# A minibinder against a Campylobacter DUF7768 protein

Oily side chains gain from being covered, while charged ones lose water and need a partner in return. This site on a DUF7768 domain-containing protein from Campylobacter makes a binder handle both, because it sets a patch of methionine, phenylalanine and valine inside a rim of acids and bases.

Target sequence: MKETMRLVYVASPYWFANETDVLSDAVQQARSQRSYAKPDKQAKRKEKSLKETMRLVYVASPYAAFKSGKVNADFMACMVARDECRKVKEAGYIPLSPVLAFSGVFSEEQRDEVLKAGLEMLSHCSYVYFSKHPASEFSKGMDIEREYARELGISELEI

Starting binder: MNEEYRRALDELERIAEEYGDREFLAHVKLARRVADRLSDEDKEQMLAFLRDVAAEVIEEAEQ

Predicted structure:
């Protein structure tokens, strides 16, 4: 059984109908980065090269380690994750946050499933970025992510 | 709304500094940093969150 094909891109309506010029330019930029190599050879080497050149960065940030439990921590966790993703984007990378991806998707009783899904997501990234937010010091989830990234040889992004 | 939001954050930051709470201060600074990206609804939700944390910080210090 092949375990590596569990990551799915979910398409959704983000662009307005009148933004066709923006979409055409984005497609042309993606096309211009392709090599002249033949597709069959390029496909095999491209999988490894895409991981190294796609600049996909797993953004690790605190979720359950916030101080107060009286207020919905999901809101603030998403705000922290969004801010960290913005820093990664500004550094020229493509951020991928499990906090933002899973907010409202899993129940509290599914925390082990959330962590497992996040580690699967991490395994497909070229880099990992760890939030410097003070709550990160107490995040057991981030400790697990750090150890797994080290195990896989995924480089930590310094920005 | 921006002026009211900014004034509220100034007061919350003062509370965070007075009580020496590193996490709460980080929350207030984040709220200020992302202010121009927040809708009025998100600003209200942010202030509600921060005020609840401030109340917790003050209550813990008075025990």
């Amino acid at each position: 059984m092949k375990e590596t094909m569990r990551l799915v891109y979910v398409a959704s309506p983000y662009w307005f109908a009148n933004e066709t010029d923006v979409l055409s330019d984005a497609v042309q930029q993606a096309r211009s980065q392709r090599s002249y190599a033949k597709p069959d050879k390029q496909a095999k080497r491209k999988e490894k090269s895409l991981k190294e050149t796609m600049r996909l960065v797993y953004v690790a940030s605190p979720y359950a380690a916030f101080k107060s439990g009286k207020v919905n921590a999901d809101f603030m966790a998403c705000m922290v994750a969004r801010d960290e993703c913005r820093k990664v984007k500004e550094a020229g990378y493509i951020p991928l946050s499990p906090v933002l991806a899973f907010s409202g998707v899993f129940s509290e009783e599914q925390r082990d499933e959330v962590l497992k899904a996040g580690l699967e997501m991490l395994s497909h990234c070229s880099y990992v970025y760890f939030s410097k937010h003070p709550a990160s010091e107490f995040s057991k989830g981030m400790d697990i992510e750090r150890e797994y990234a080290r195990e896989l040889g995924i480089s930590e992004l310094e920005i | 709304m921006n002026e009211e939001y900014r004034r509220a954050l100034d007061e919350l930051e003062r509370i965070a500094e007075e009580y020496g709470d590193r996490e709460f201060l980080a929350h207030v600074k984040l709220a200020r940093r992302v202010a121009d990206r927040l809708s009025d609804e998100d600003k209200e939700q942010m202030l509600a969150f921060l005020r609840d944390v401030a109340a917790e910080v003050i209550e813990e210090a008075e025990q």

All structures and outcomes here are computed, and no experiment backs the predicted changes in binding.

The binder has 63 residues, and every residue numbered higher belongs to the target. Binder helices 2 and 3 lie across the target's F75, M76, M79 and V80. Around this patch are D83, R86 and K87, the stretch from F66 to N72, and another from H133 to E137. Each mutant is made from, and compared with, the best design so far, initially the starting binder.

## Helix 2 and the charged rim

We begin with R22H/E23H/E56K. In helix 2, R22 forms a salt bridge with the target's E137, and E23 rests on F66 and K67, hydrogen-bonding to the K67 backbone. E56, in helix 3, has no steady partner. Predicted affinity decreases sharply, and the mutant has no reliable placement on the target. Losing the neighbouring polar contacts may matter, but so may the charge reversal at 56.

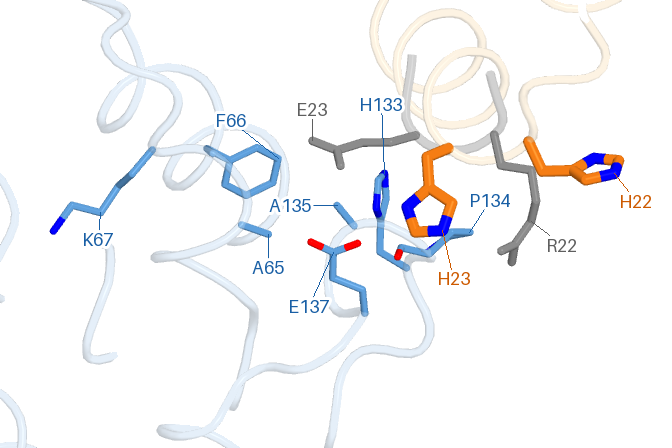
E23H and R22H near the target's F66, K67, P134 and E137, with old side chains gray, new ones orange and target residues blue. The close-ups each come from a single predicted structure, whose polar contacts are dashed; only those that persist from model to model count as bonds in the text.

In A26S/R37D/D52W, the original A26 touches H133 and P134, R37 lies against the like-charged R86, and D52 meets V71. The result is a large decrease in predicted affinity, again without a dependable pose. An acid facing R86 looks attractive on paper, but its effect cannot be separated from those of the other substitutions.

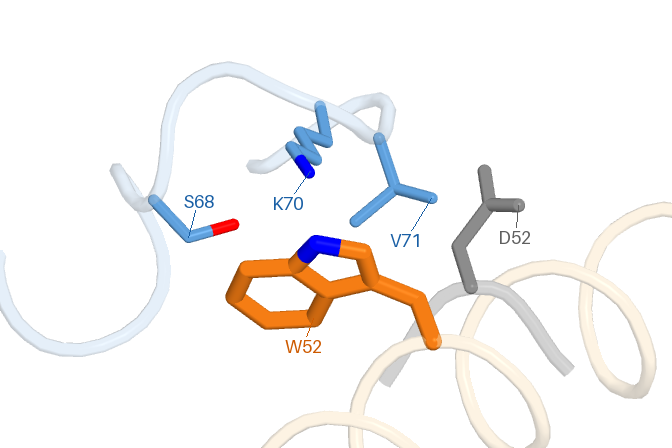
D52W beside the target's S68, K70 and V71.

R33F changes just one helix 2 residue, an arginine that pairs with D83 while sitting close to R86 and K87. Predicted affinity decreases steeply, and no convincing complex emerges. Phenylalanine cannot form a salt bridge, so the pairing with D83 is probably worth more than the nearby positive charges cost.

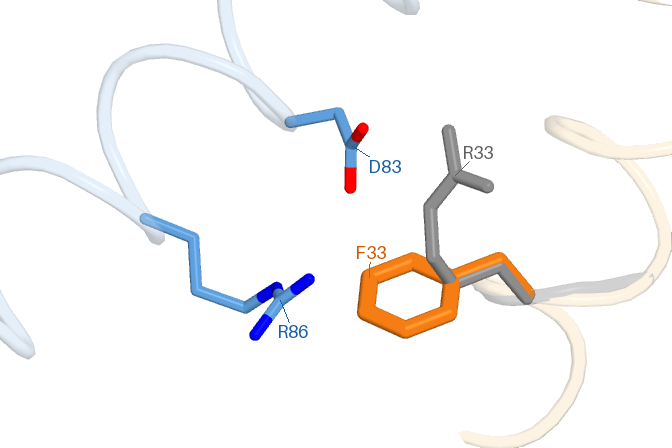
R33F, laid onto the starting design's pose, with the target's D83 and R86.

## The edges near F66 and V71

N2D/E23V/D52Q alters N2, which makes no steady contact from helix 1, along with E23 on F66 and K67 and D52 on V71. Predicted affinity is essentially unchanged, so the starting binder stays. V23 touches P134 and A135 instead, Q52 remains on V71, and D2 finds no partner. The hydrogen bond to K67 appears replaceable.

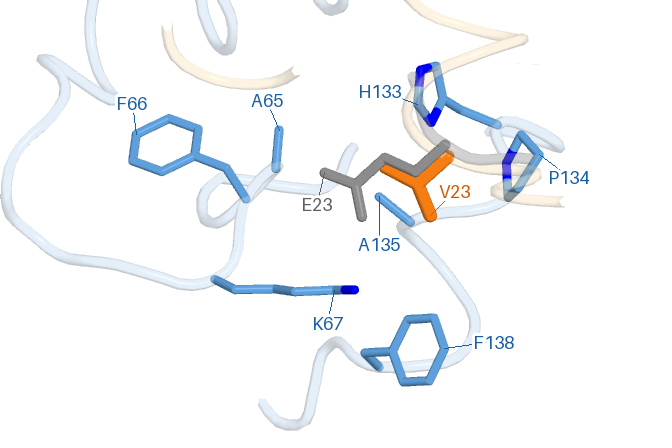
E23V among the target's F66, K67, P134 and A135.

D21P/F49L/D52S replaces the loop residue D21, salt-bridged to K67, and the helix 3 residues F49, on V71 and M76, and D52, on V71. Predicted affinity holds about level, and the mutant is not kept. L49 retains only M76, S52 loses contact, and E23 lets go of K67. However, P21 and the binder's F24 and V53 now reach F66, which may offset those losses.

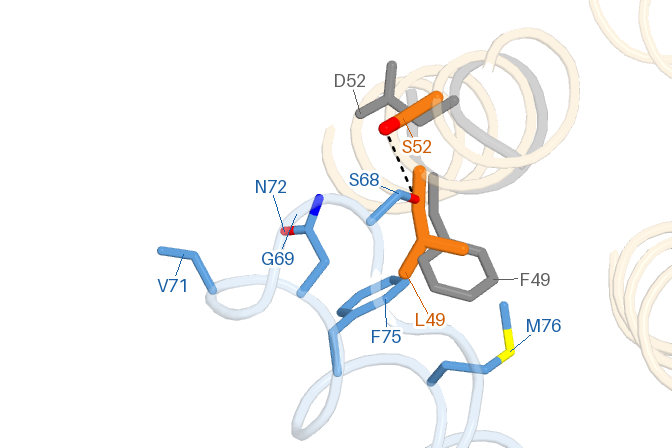
F49L and D52S near the target's V71, N72 and M76.

R33K/L38H/D52H involves the arginine paired with D83, a loop leucine resting on M79, and the aspartate on V71. A large decrease in predicted affinity follows, with no trustworthy pose. Lysine keeps the charge but lacks arginine's broad hydrogen-bonding head, which might matter at D83. Either new histidine could equally be responsible.

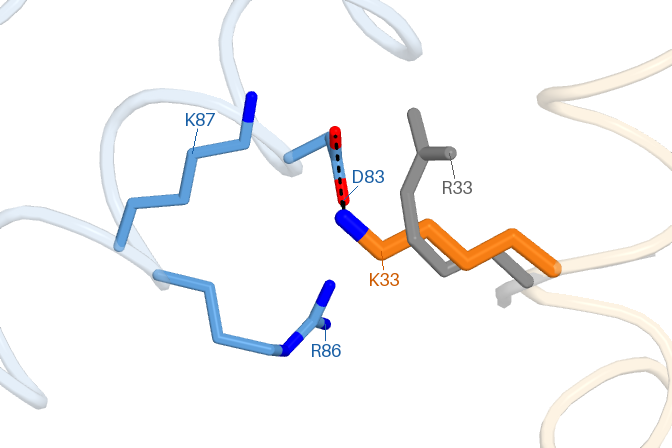
R33K facing the target's D83, R86 and K87.

In H27D/D42E/D52Q, H27 of helix 2 starts against F66 and M76, hydrogen-bonded to H133. In helix 3, D42 only grazes F75 and M79, and D52 touches V71. Predicted affinity increases, and this becomes the best design so far.

D27 leaves F66 but keeps M76 and the bond to H133. The longer E42 lies on F75, while Q52 touches K70 and V71 and hydrogen-bonds to the V71 backbone. The neighbours shift too: Q45 gains a backbone hydrogen bond with N72, E23 moves from F66 to P134, and D21 and E23 lose their polar links to K67. A closer fit of helix 3 along the target's loop may explain the gain, but no substitution earns the credit alone. D52Q has already appeared in a mutant that changed little.

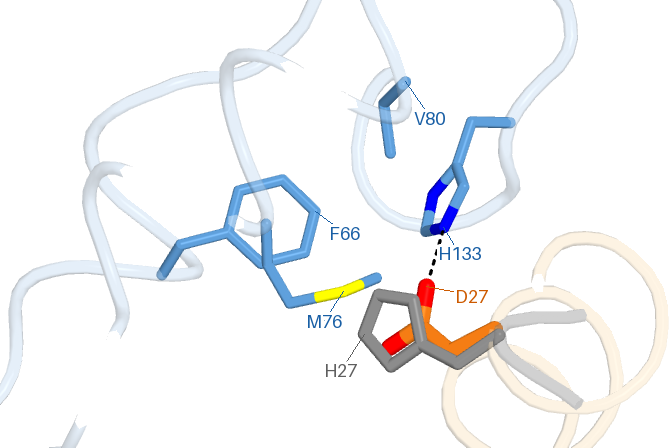
H27D with the target's F66, M76, V80 and H133.

## The P134 corner and the K70 loop

Working from this new design, R22K replaces an arginine that touches P134 and pairs with E137. Predicted affinity barely moves, and arginine is retained. K22 stays on P134 without the salt bridge, suggesting that this ion pair contributes little.

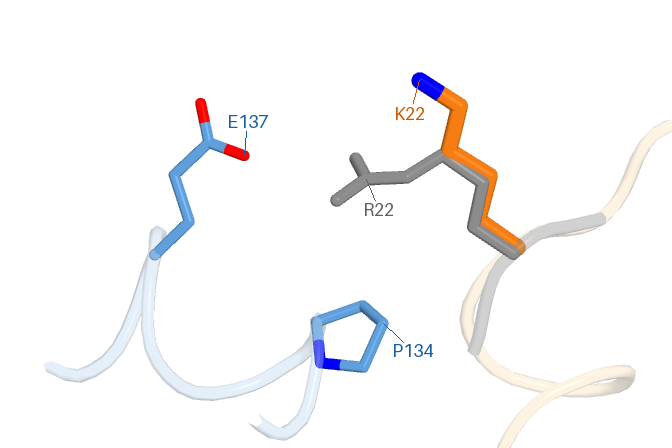
R22K next to the target's P134 and E137.

Q52W substitutes the glutamine that lies along K70 and V71 and bonds to the V71 backbone. Here predicted affinity decreases. Tryptophan touches both residues, but the hydrogen bond disappears, as does a salt bridge that E56 makes with K70 in the best design so far. A bulky ring seems a poor exchange for these polar links.

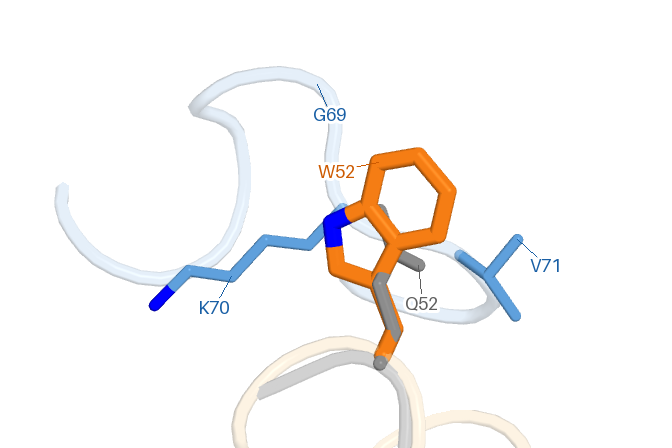
Q52W against the target's G69, K70 and V71.

A26G/M46I/F49V changes A26, on H133 and P134, and two helix 3 residues. M46 covers F75, M76 and M79, while F49 now nestles among F66, K70, N72, A73 and M76. Predicted affinity decreases greatly, and the binder has no well-defined position. Glycine and the β-branched isoleucine and valine all favor helices less than the residues they replace, and they have less reach. Both folding and packing could suffer.

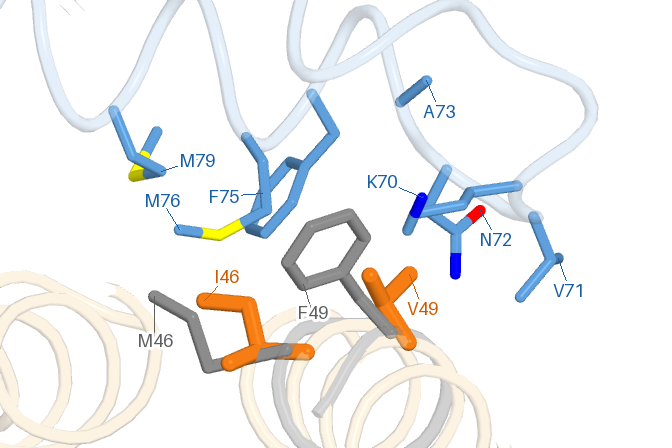
F49V and M46I, laid onto the earlier design's pose, near the target's K70, A73, F75, M76 and M79.

E23D shortens by one methylene the glutamate now lying on P134 and A135. The decrease in predicted affinity is large. D23 keeps P134 and loses A135, which hardly explains so big an effect. Valine was tolerated in an earlier combination, so length alone is an unlikely cause. Perhaps aspartate holds its charge too near this nonpolar surface, or weakens the helix.

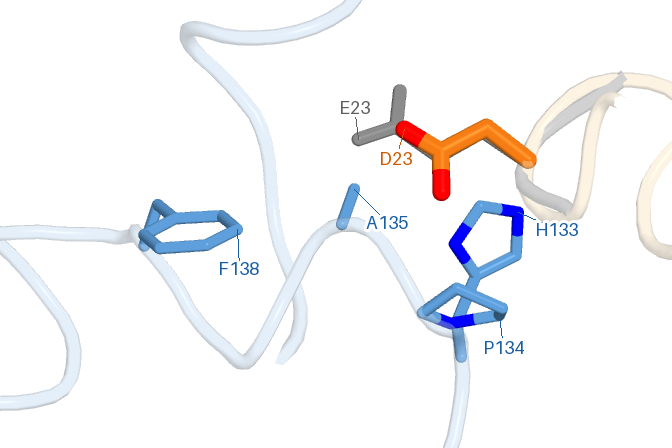
E23D beside the target's H133, P134 and A135.

V34Y/A48G/F49Y takes V34, just brushing D83, A48, in slight contact with V71 and N72, and the well-surrounded F49. Predicted affinity decreases markedly. Y34 gains M79 and D83 and hydrogen-bonds to the backbone of R82 and D83. Yet G48 touches nothing, Y49 keeps only K70 and M76, E42 leaves F75, and Q45 loses its bond with N72. New contacts on helix 2 apparently fail to compensate for a loosened helix 3.

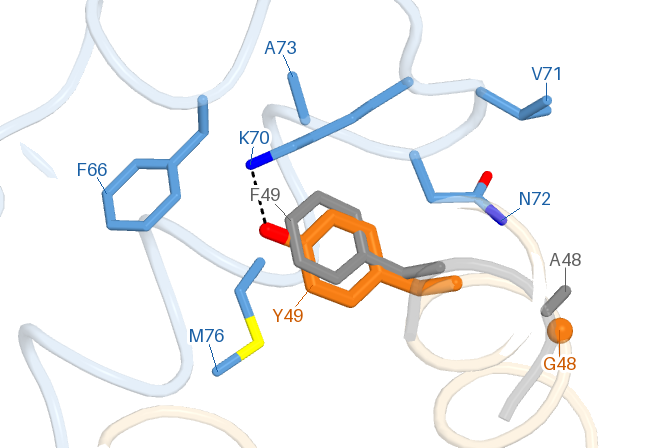
F49Y and A48G near the target's F66, K70, V71, N72 and M76.

E42R/F49Y/E56S pairs that same substitution of F49 with changes to E42, on F75, and E56, bridged to K70. For this combination, predicted affinity decreases. R42 still touches F75, S56 has no steady partner, and Y49 keeps phenylalanine's contacts except F66. Both F49Y mutants lose F66, hinting that the hydroxyl fits poorly, although the missing salt bridge could also account for this result.

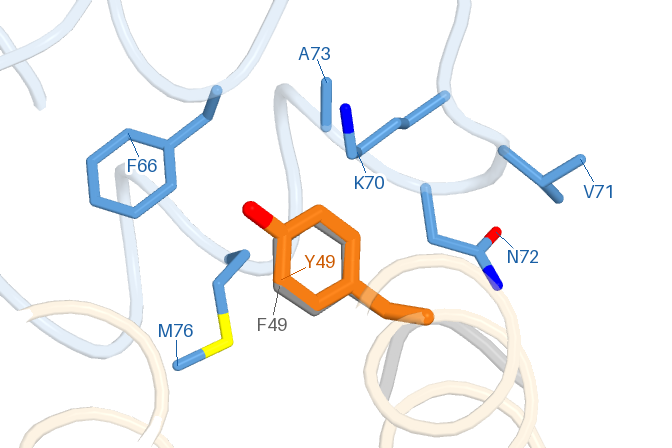
F49Y among the target's F66, K70, N72, A73 and M76.

## The hydrophobic patch and its borders

R37Y replaces the helix 2 arginine that sits close to the target's positively charged R86. Predicted affinity decreases. Y37 lies against R86 without the repulsion, V34 settles on D83, and E42 gains a salt bridge with R82. These contacts look favorable and do not explain the outcome.

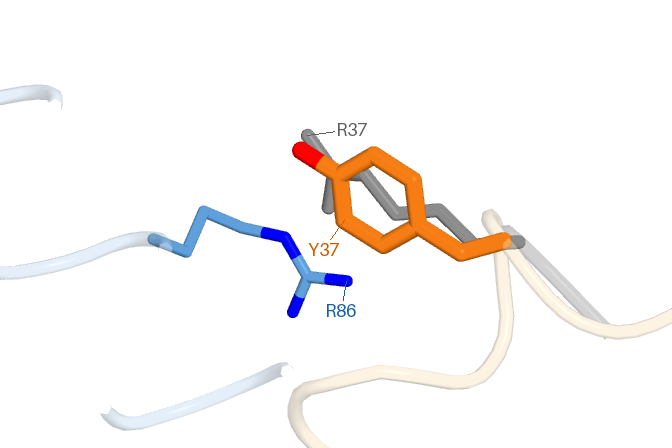
R37Y alongside the target's R86.

In R22Y/L30F/Q45K, R22 begins on P134 and E137, and L30 spans M76, M79, V80 and D83. Q45 touches F75 and N72, with its backbone hydrogen bond to the latter. This mutant shows a decrease in predicted affinity. F30 keeps leucine's partners and adds H133, but Y22 loses contact and K45 retains only F75. E23 also leaves P134 and A135, and F49 leaves K70. Despite new links to R82, the larger ring may be displacing the edges of the interface, though the other substitutions could do that themselves.

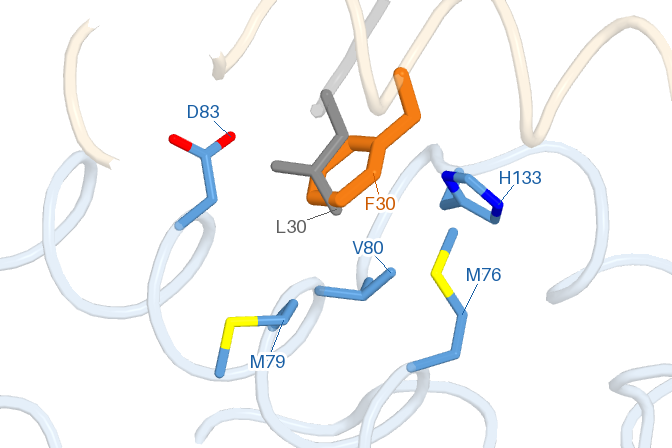
L30F over the target's M76, M79, V80, D83 and H133.

M46L exchanges the methionine covering F75, M76 and M79 for another nonpolar residue. Predicted affinity decreases. Leucine holds F75 and M76 but misses M79, so methionine's longer, flexible chain probably follows this surface better.

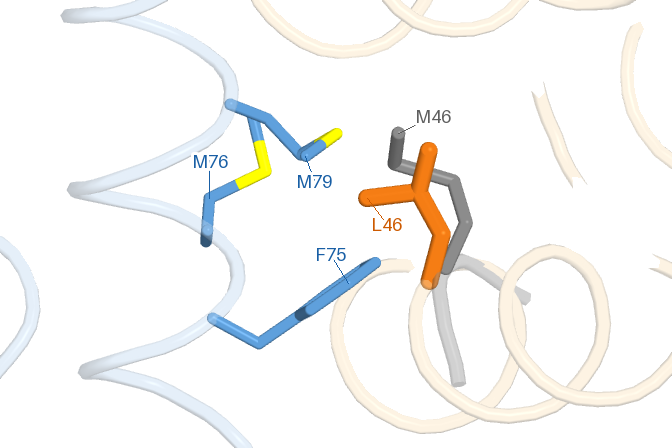
M46L facing the target's F75, M76 and M79.

D27Y replaces the aspartate that touches M76 and hydrogen-bonds to H133. It brings a steep decrease in predicted affinity. Tyrosine packs against F66, M76 and H133 but makes no such bond. D21 regains K67, while Q45 loses N72 and F49 loses K70. Histidine and aspartate both bond to H133, so this position seems to need a compact polar partner for it, and a large ring may also unseat helix 3.

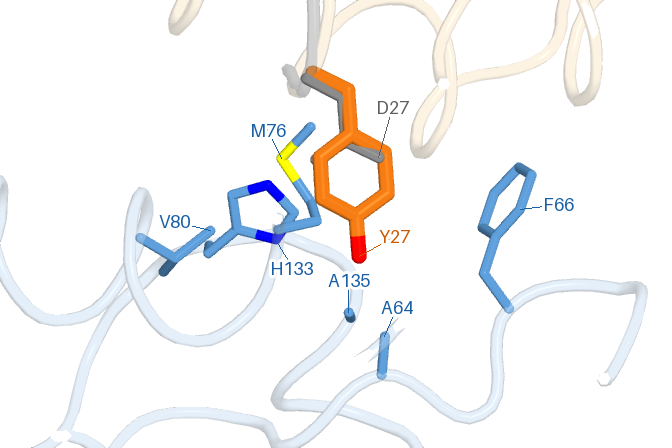
D27Y among the target's F66, M76, V80 and H133.

V53S changes a helix 3 valine that rests against K70. Predicted affinity increases, and the substitution is kept. S53 hydrogen-bonds to K70, which also keeps its salt bridge with E56. A small hydroxyl probably suits this lysine better than valine's methyl groups do.

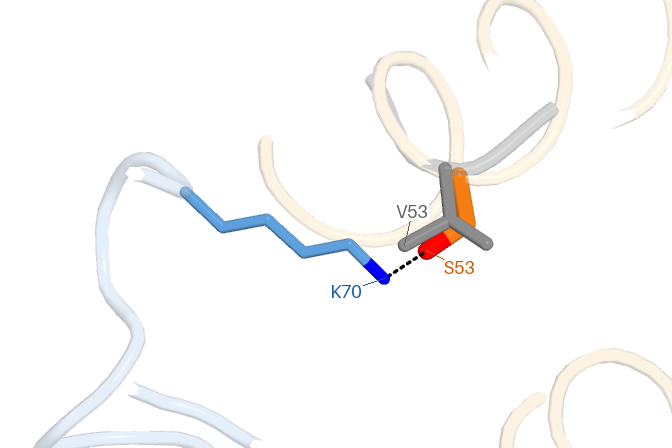
V53S next to the target's K70.

## The whole interface

The best design overall carries H27D/D42E/D52Q/V53S. Its predicted affinity is far above that of the starting binder, and its interface is modelled with confidence.

Final binder: MNEEYRRALDELERIAEEYGDREFLADVKLARRVADRLSDEEKEQMLAFLRQSAAEVIEEAEQ

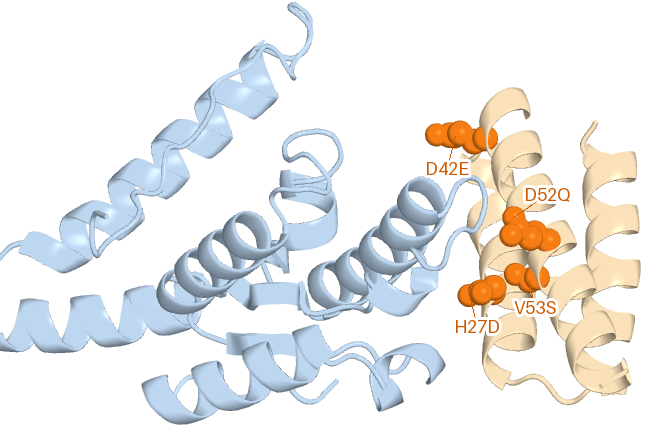
The final complex, with the target pale blue, the binder pale orange and the side chains that differ from the start as orange spheres.

The predictions favor a nonpolar centre made of binder L30, M46 and F49, covering the target from F66 and F75 to M79 and V80. Methionine's reach matters at 46. The evidence for leucine at 30 and phenylalanine at 49 is less direct, since they change only in combinations.

Around that centre, the predictions favor arginine at 33 for D83, a compact hydrogen-bonding residue at 27 for H133, and glutamate over aspartate at 23, beside P134 and A135. E42 rests on F75, and the loop from K70 to N72 is best met by polar side chains: Q45, Q52, S53 and E56. Position 22 accepts arginine or lysine.

The main thing to avoid is trading polar residues on the rim for aromatic rings. At 27, 33, 37 and 52, each such substitution decreases predicted affinity on its own, even where it adds contacts or relieves a like-charge pair.